Scientist: The target is a DUF2513 domain-containing protein from Bacillota: MKLNQDCVRDALLAIEDIGTINNRLSLSDLLNTDFCKKYDINNLGYTVSKLLEAGFINASTINSLGGKGFIIRSITWDGHQFLDNIRDKDIWDKTKSIISKVSSVSLPILSDVAKNVLLQKLGLD

The starting nanobody, numbered sequentially along its chain, is: QVQLQESGGGLVQPGGSLRLSCAASGSSISKSLMGWYRQAPGKQRELVAAISGGGSTSYADSVKGRFTISRDNAKNTVYLQMNSLKPEDTAVYYCTALDIRTEDEYWGQGTQVTVSS

Predicted structure:
């Protein structure tokens, strides 16, 4: 399954918007937000799994006969740094443009590219 | 303008190792998104490995655990260490640089890697 980059950003925005310090958020909780209601649960679940793998969120997995679920607790420090870099739509759009020229890349590469785009926009590069 | 020159390709037996080098000239690649692509005859070109200016890496599933991309910004060079080579790794390997500011993409001429008994 291919990572949907907009779903990555929207999932983090949803967690930030509805979360508190001691959350127990489910995929259904995210799907009920304006950020994530446009995604199917399989794509959102894949996105959450990759955010966990990359260390951008704290979450536990729940295994069942119907598939894998999550208990999402928080965004990590690295996740907050990433989200802050991509919050601006112009930075996000340029980051996506750059990454689209490269096939499939990891979330850490996406994060480093976003940071560099932000630094360029601020003249700090 | 960036010029990329690959080296280190050749013929190797299965299970062997090769180290590809990509020397850049014309401009610094320190902030560029660097990549190695490969293309076997009759197949589409595929990304094998990528490394960001910050040093984060990504690998195709077919090479994870066997290949390692690295960069030496002082030498303006990117490497691909290829271990445990298989006949299916036979391809022309191309180095690429993607300038994040301009979004310009630069390609080397490629180096042949052949894995055969």
């Amino acid at each position: 399954m291919k990572l949907n980059q907009d779903c990555v950003r929207d999932a983090l925005l949803a967690i930030e918007d509805i979360g508190t310090i001691n959350n127990r958020l489910s995929l259904s909780d995210l799907l009920n937000t304006d950020f994530c209601k446009k995604y199917d649960i399989n794509n959102l679940g894949y996105t959450v799994s990759k955010l966990l793998e990359a260390g951008f969120i704290n979450a536990s997995t729940i295994n069942s006969l119907g598939g894998k679920g999550f208990i999402i607790r928080s965004i990590t420090w690295d996740g907050h740094q990433f989200l802050d870099n991509i919050r601006d739509k112009d930075i996000w759009d340029k980051t996506k443009s750059i990454i689209s020229k490269v096939s499939s890349v990891s979330l850490p590469i996406l994060s480093d590219v976003a940071k560099n785009v932000l630094l360029q926009k601020l003249g700090l590069d | 303008q960036v010029q990329l020159q690959e080296s280190g390709g050749g013929l190797v037996q299965p299970g062997g190792s090769l180290r590809l080098s990509c020397a850049a000239s014309g401009s610094s690649i320190s902030k560029s998104l660097m990549g190695w692509y490969r293309q076997a005859p009759g197949k589409q070109r595929e990304l094998v490995a990528a490394i960001s200016g910050g040093g984060s890496t990504s690998y195709a599933d077919s090479v994870k655990g066997r290949f390692t991309i690295s960069r030496d910004n002082a030498k303006n060079t990117v490497y691909l260490q290829m271990n445990s080579l298989k006949p299916e790794d036979t391809a022309v390997y191309y180095c690429t640089a993607l300038d994040i500011r301009t979004e310009d993409e630069y390609w080397g001429q490629g180096t042949q890697v052949t894995v055969s008994s």

Colleague: All structures and changes in binding here are predictions, not measurements.

Scientist: What happens with L33Q in the binder's CDR1 and S58I in CDR2?

Colleague: That variant ranks far worse, so the starting sequence remains the working design. Binder Leu33 lies near hydrophobic target residues, including Val102 and Ile109, while binder Ser58 hydrogen-bonds to the backbone of target Ser106. Glutamine adds polarity and isoleucine removes the hydroxyl. Either could hurt, but the variant has no reliable pose to show how.

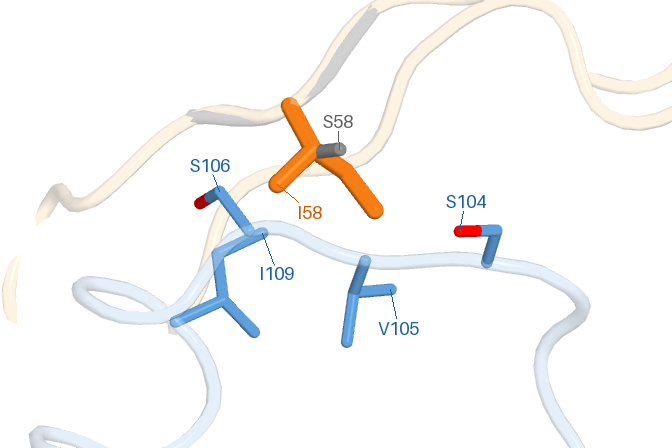
S58I, laid onto the earlier pose, with the old side chain gray, the new one orange, and target Val105, Ser106 and Ile109 blue. Only one of the repeated predictions is pictured each time, with dashes for its possible hydrogen bonds; the text counts only contacts that most of the models share.

Scientist: What about S56A in CDR2?

Colleague: It is predicted to stabilize the complex and joins the working design. Alanine keeps serine's packing against target Pro108 and Ile109 but loses its hydrogen bonds to target Asp112, which now bonds to the backbone of binder Gly54. The hydroxyl seems dispensable beside this nonpolar surface.

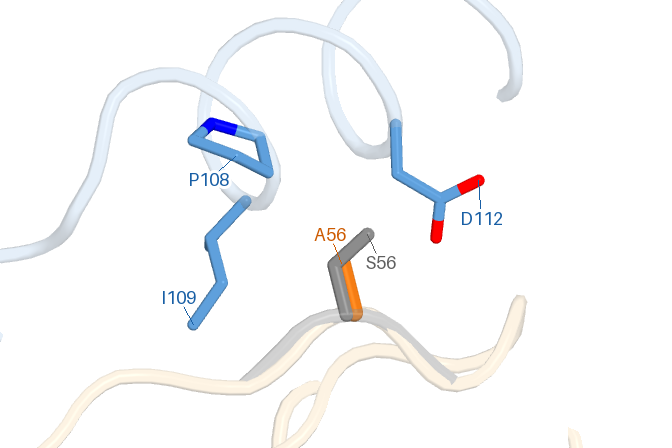
S56A beside target Pro108, Ile109 and Asp112.

Scientist: And G54Y in CDR2 with E105M in CDR3?

Colleague: The pair ranks better, and both carry forward. Binder Tyr54 exchanges glycine's backbone bond for packing along target Asp112, Lys115 and Asn116, while binder Ala56 gains a backbone bond to that aspartate. Binder Met105, like the glutamate before it, only grazes target Lys101. The ring lying along the helix is the likelier explanation, though neither mutation is tested alone.

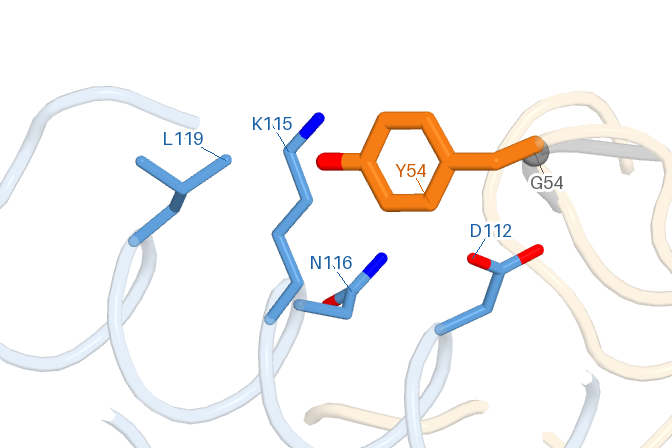
G54Y with target Asp112, Lys115, Asn116 and Leu119.

Scientist: How do S52A, Y54R and S58A fare, all in CDR2?

Colleague: They rank about the same and are not kept. The alanines lose hydrogen bonds to target Asp112 and Ser106. Binder Arg54 covers the same residues as tyrosine, and its backbone and that of neighboring Gly55 now bond to target Asp112. These gains may offset the losses.

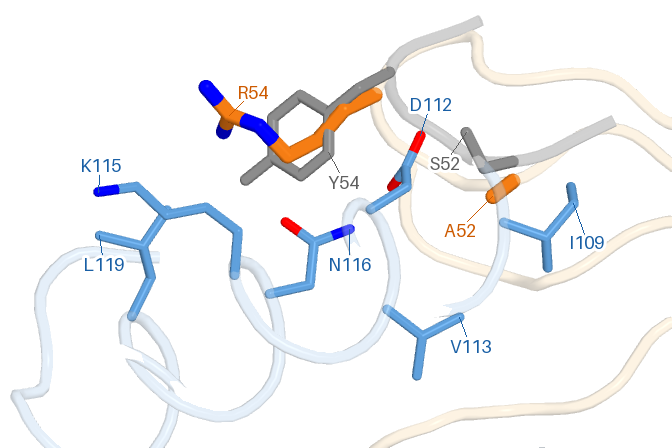
Y54R and S52A with target Ile109, Asp112, Lys115 and Asn116.

Scientist: What about K31T in CDR1 with I100M in CDR3?

Colleague: Predicted stability is essentially unchanged, and the working design stays. Threonine gives up lysine's hydrogen bond to the backbone of target Asp125. Methionine retains isoleucine's packing against target Ile98, Val113 and Asn116, and adds a backbone bond to target Gln120.

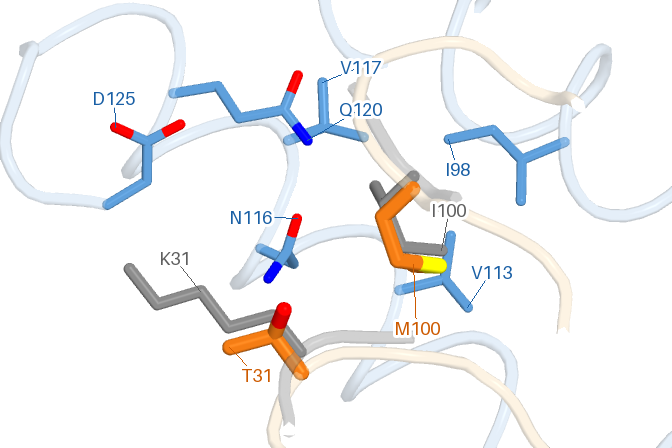
I100M and K31T with target Ile98, Val113, Gln120 and Asp125.

Scientist: And I100M by itself?

Colleague: It ranks about level with the working design and is set aside. The packing persists and the bond to target Gln120 reappears, without evident benefit. Methionine looks like an equivalent hydrophobic side chain here, which also suggests that K31T costs little.

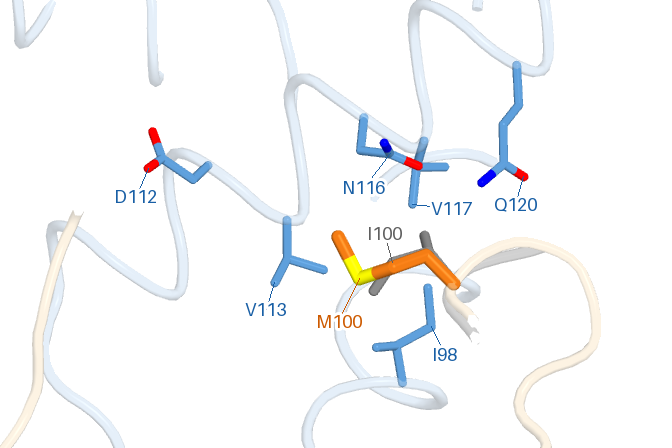
I100M among target Ile98, Val113, Asn116 and Gln120.

Scientist: What do A50F in CDR2 and E103L in CDR3 do?

Colleague: They are predicted to destabilize the complex greatly, so neither is kept. Binder Ala50 only brushes target Ile109, whereas phenylalanine reaches target Val102. Binder Leu103 still lies against target Ile98 and Lys101, but loses glutamate's contact with target Lys94 and hydrogen bond to target Ser97. Removing an acid from between lysines may be costly, as may the added ring.

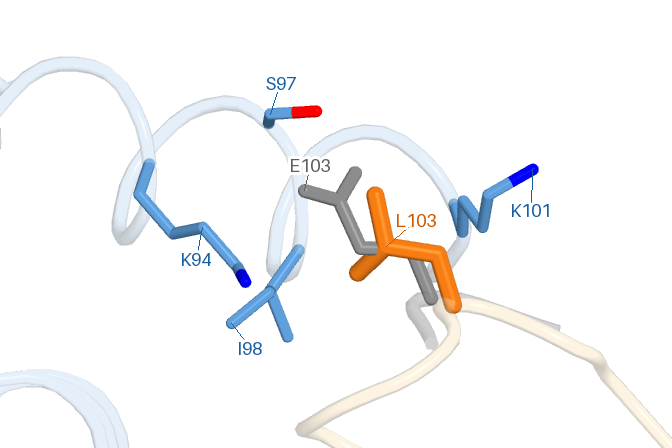
E103L facing target Lys94, Ser97, Ile98 and Lys101.

Scientist: How about S52T in CDR2 with I100P in CDR3?

Colleague: This variant ranks far worse and is dropped. Threonine preserves serine's hydrogen bond to target Asp112, but proline loses isoleucine's close fit against target Ile98, Val113 and Asn116. Proline also restricts the backbone, making it the stronger suspect, although the pair leaves that unsettled.

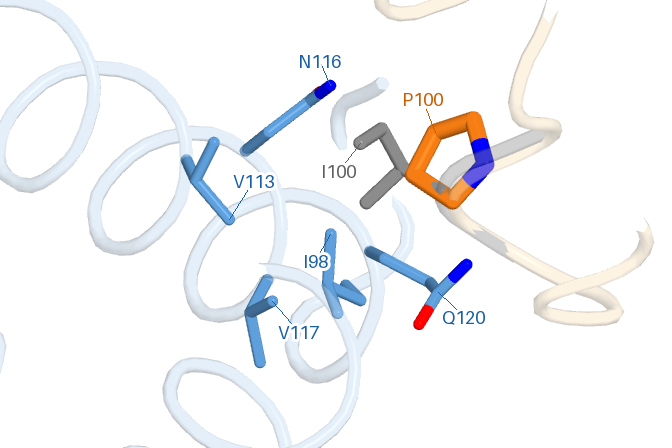
I100P with target Ile98, Val113, Asn116 and Gln120.

Scientist: What happens with A56I and S58L in CDR2, plus L98Y in CDR3?

Colleague: A large destabilization is predicted, and the working design stands. All three enlarge interface side chains: binder Ala56 rests against target Pro108 and Ile109, binder Ser58 bonds to target Ser106, and binder Leu98 meets target Ile98 and Lys101. Crowding is plausible, but the variant cannot be placed on the target with confidence.

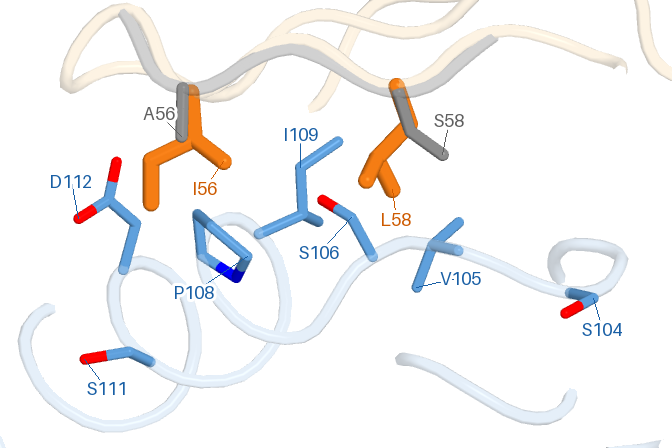
A56I and S58L, laid onto the earlier pose, near target Val105, Ser106, Pro108 and Ile109.

Scientist: And I100R alone?

Colleague: It ranks much worse and is not adopted. Arginine forms a salt bridge with target Asp125 and a backbone bond to target Gln120, but abandons the packing against target Ile98, Val113 and Asn116. Since this is a single mutation, it strongly suggests that new polar contacts cannot replace a hydrophobic side chain on this patch.

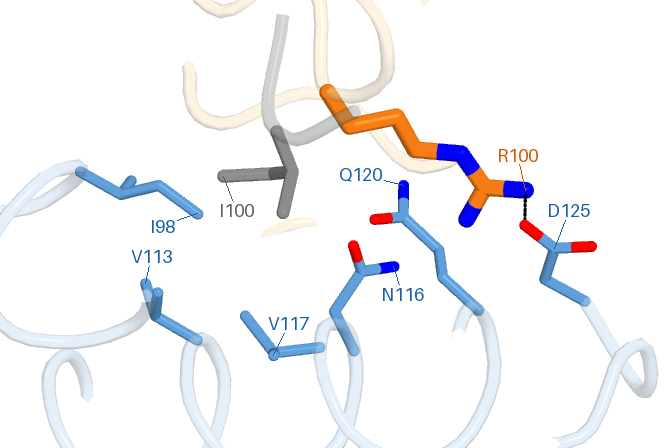
I100R with target Ile98, Val113, Gln120 and Asp125.

Scientist: What about S32N, G53S and I100M, one in each CDR?

Colleague: Together they are predicted to stabilize the complex, and all enter the working design. Binder position 32 makes no lasting target contact before or after. Binder Ser53 hydrogen-bonds to target Asn116, where glycine had no steady partner, and methionine preserves isoleucine's packing. Elsewhere, binder Glu103 gains a salt bridge to target Lys94, while binder Ala56 loses its backbone bond. Because I100M alone is neutral, the new serine is a plausible contributor, though it is not isolated.

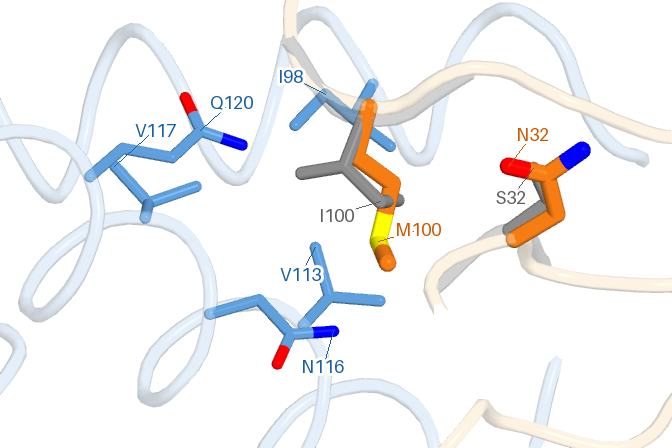
I100M and S32N with target Ile98, Val113, Asn116 and Gln120.

Scientist: What does G55E do in CDR2?

Colleague: The ranking hardly moves, so glycine stays. Both residues merely skim target Asp112, and the added charge probably sits too far from the surface to matter.

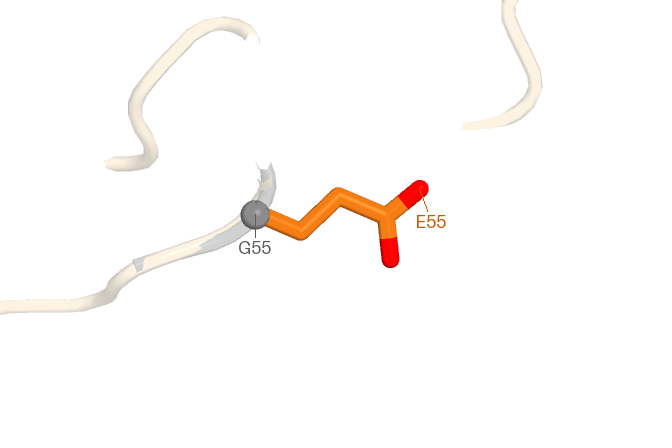
G55E, with no target residue close enough to be drawn.

Scientist: And R101T with M105Y, both in CDR3?

Colleague: They rank worse and are left out. Threonine keeps the backbone bond to target Lys94 and hydrogen-bonds to target Gln120, but loses arginine's salt bridge with target Asp125. Binder Met105 by now rests against target Lys101, which tyrosine scarcely contacts. Either loss could explain the result.

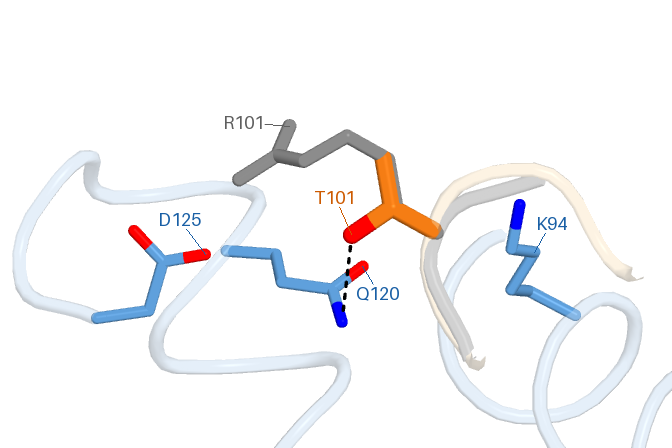
R101T with target Lys94, Gln120 and Asp125.

Scientist: How does A50F fare alongside G55D in CDR2?

Colleague: The pair is predicted to destabilize the complex and is discarded. Phenylalanine again reaches target Val102, while aspartate finds no steady partner. Binder Leu33 loses its packing against target Ile109, and binder Tyr54 loses the hydrogen bond it makes to target Asn116 in the working design. Both A50F variants rank worse and glutamate is tolerated at 55, so the ring may be disturbing its neighbors.

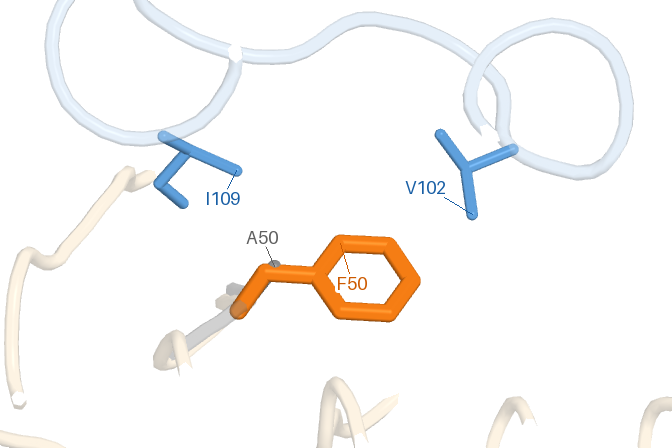
A50F near target Val102 and Ile109.

Scientist: What about Y54G in CDR2 with M100V and M105L in CDR3?

Colleague: That variant ranks worse, leaving the working design unchanged. Glycine gives up tyrosine's packing against target Asp112 and Lys115 and its bond to target Asn116. The shorter valine holds target Ile98 but no longer reaches target Val113 or Asn116, and leucine only grazes target Lys101. Contact thins at all three sites, so the cost may be shared.

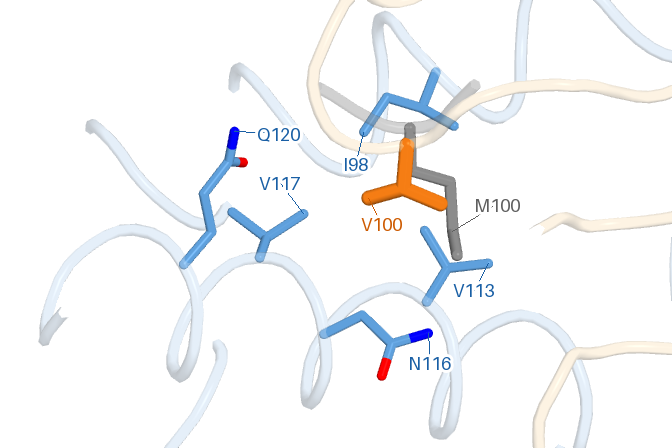
M100V with target Ile98, Val113 and Asn116.

Scientist: Which design ranks best overall?

Colleague: The one carrying S32N, G53S, G54Y, S56A, I100M and E105M. It ranks far better than the start and has a confidently predicted interface. Its sequence is: QVQLQESGGGLVQPGGSLRLSCAASGSSISKNLMGWYRQAPGKQRELVAAISSYGATSYADSVKGRFTISRDNAKNTVYLQMNSLKPEDTAVYYCTALDMRTEDMYWGQGTQVTVSS

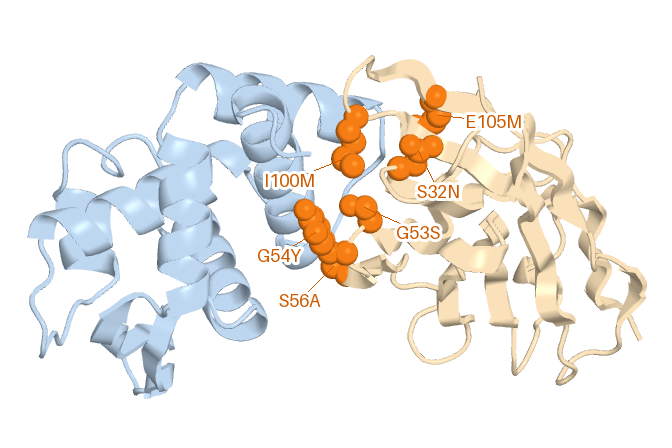
The whole final complex, with the target pale blue, the binder pale orange, and side chains that differ from the start as orange spheres.

Scientist: What does this target want from a binder?

Colleague: In CDR3, the predictions favor isoleucine or methionine at binder position 100, covering target Ile98 and Val113. Around it they favor complementary charges, with binder Glu103 beside target Lys94 and binder Arg101 beside target Asp125. Binder Leu98 and Met105 supply nonpolar packing against target Lys101.

In CDR2, they favor small residues around one large one. Binder Tyr54 lies along the target helix, Ser52 and Ser53 offer hydroxyls to target Asp112 and Asn116, and binder Ala56 fits against target Pro108 and Ile109. Binder Thr57, Ser58 and framework Leu47 hold the target loop from Val102 to Ser106.

The clearest thing to avoid is trading the hydrophobic packing at binder position 100 for a salt bridge. With less certainty, since the mutations come in groups, the predictions also disfavor proline or valine there, bulk at binder positions 50, 56, 58 and 98, glutamine at 33, glycine at 54, and removing the charges at 101 and 103.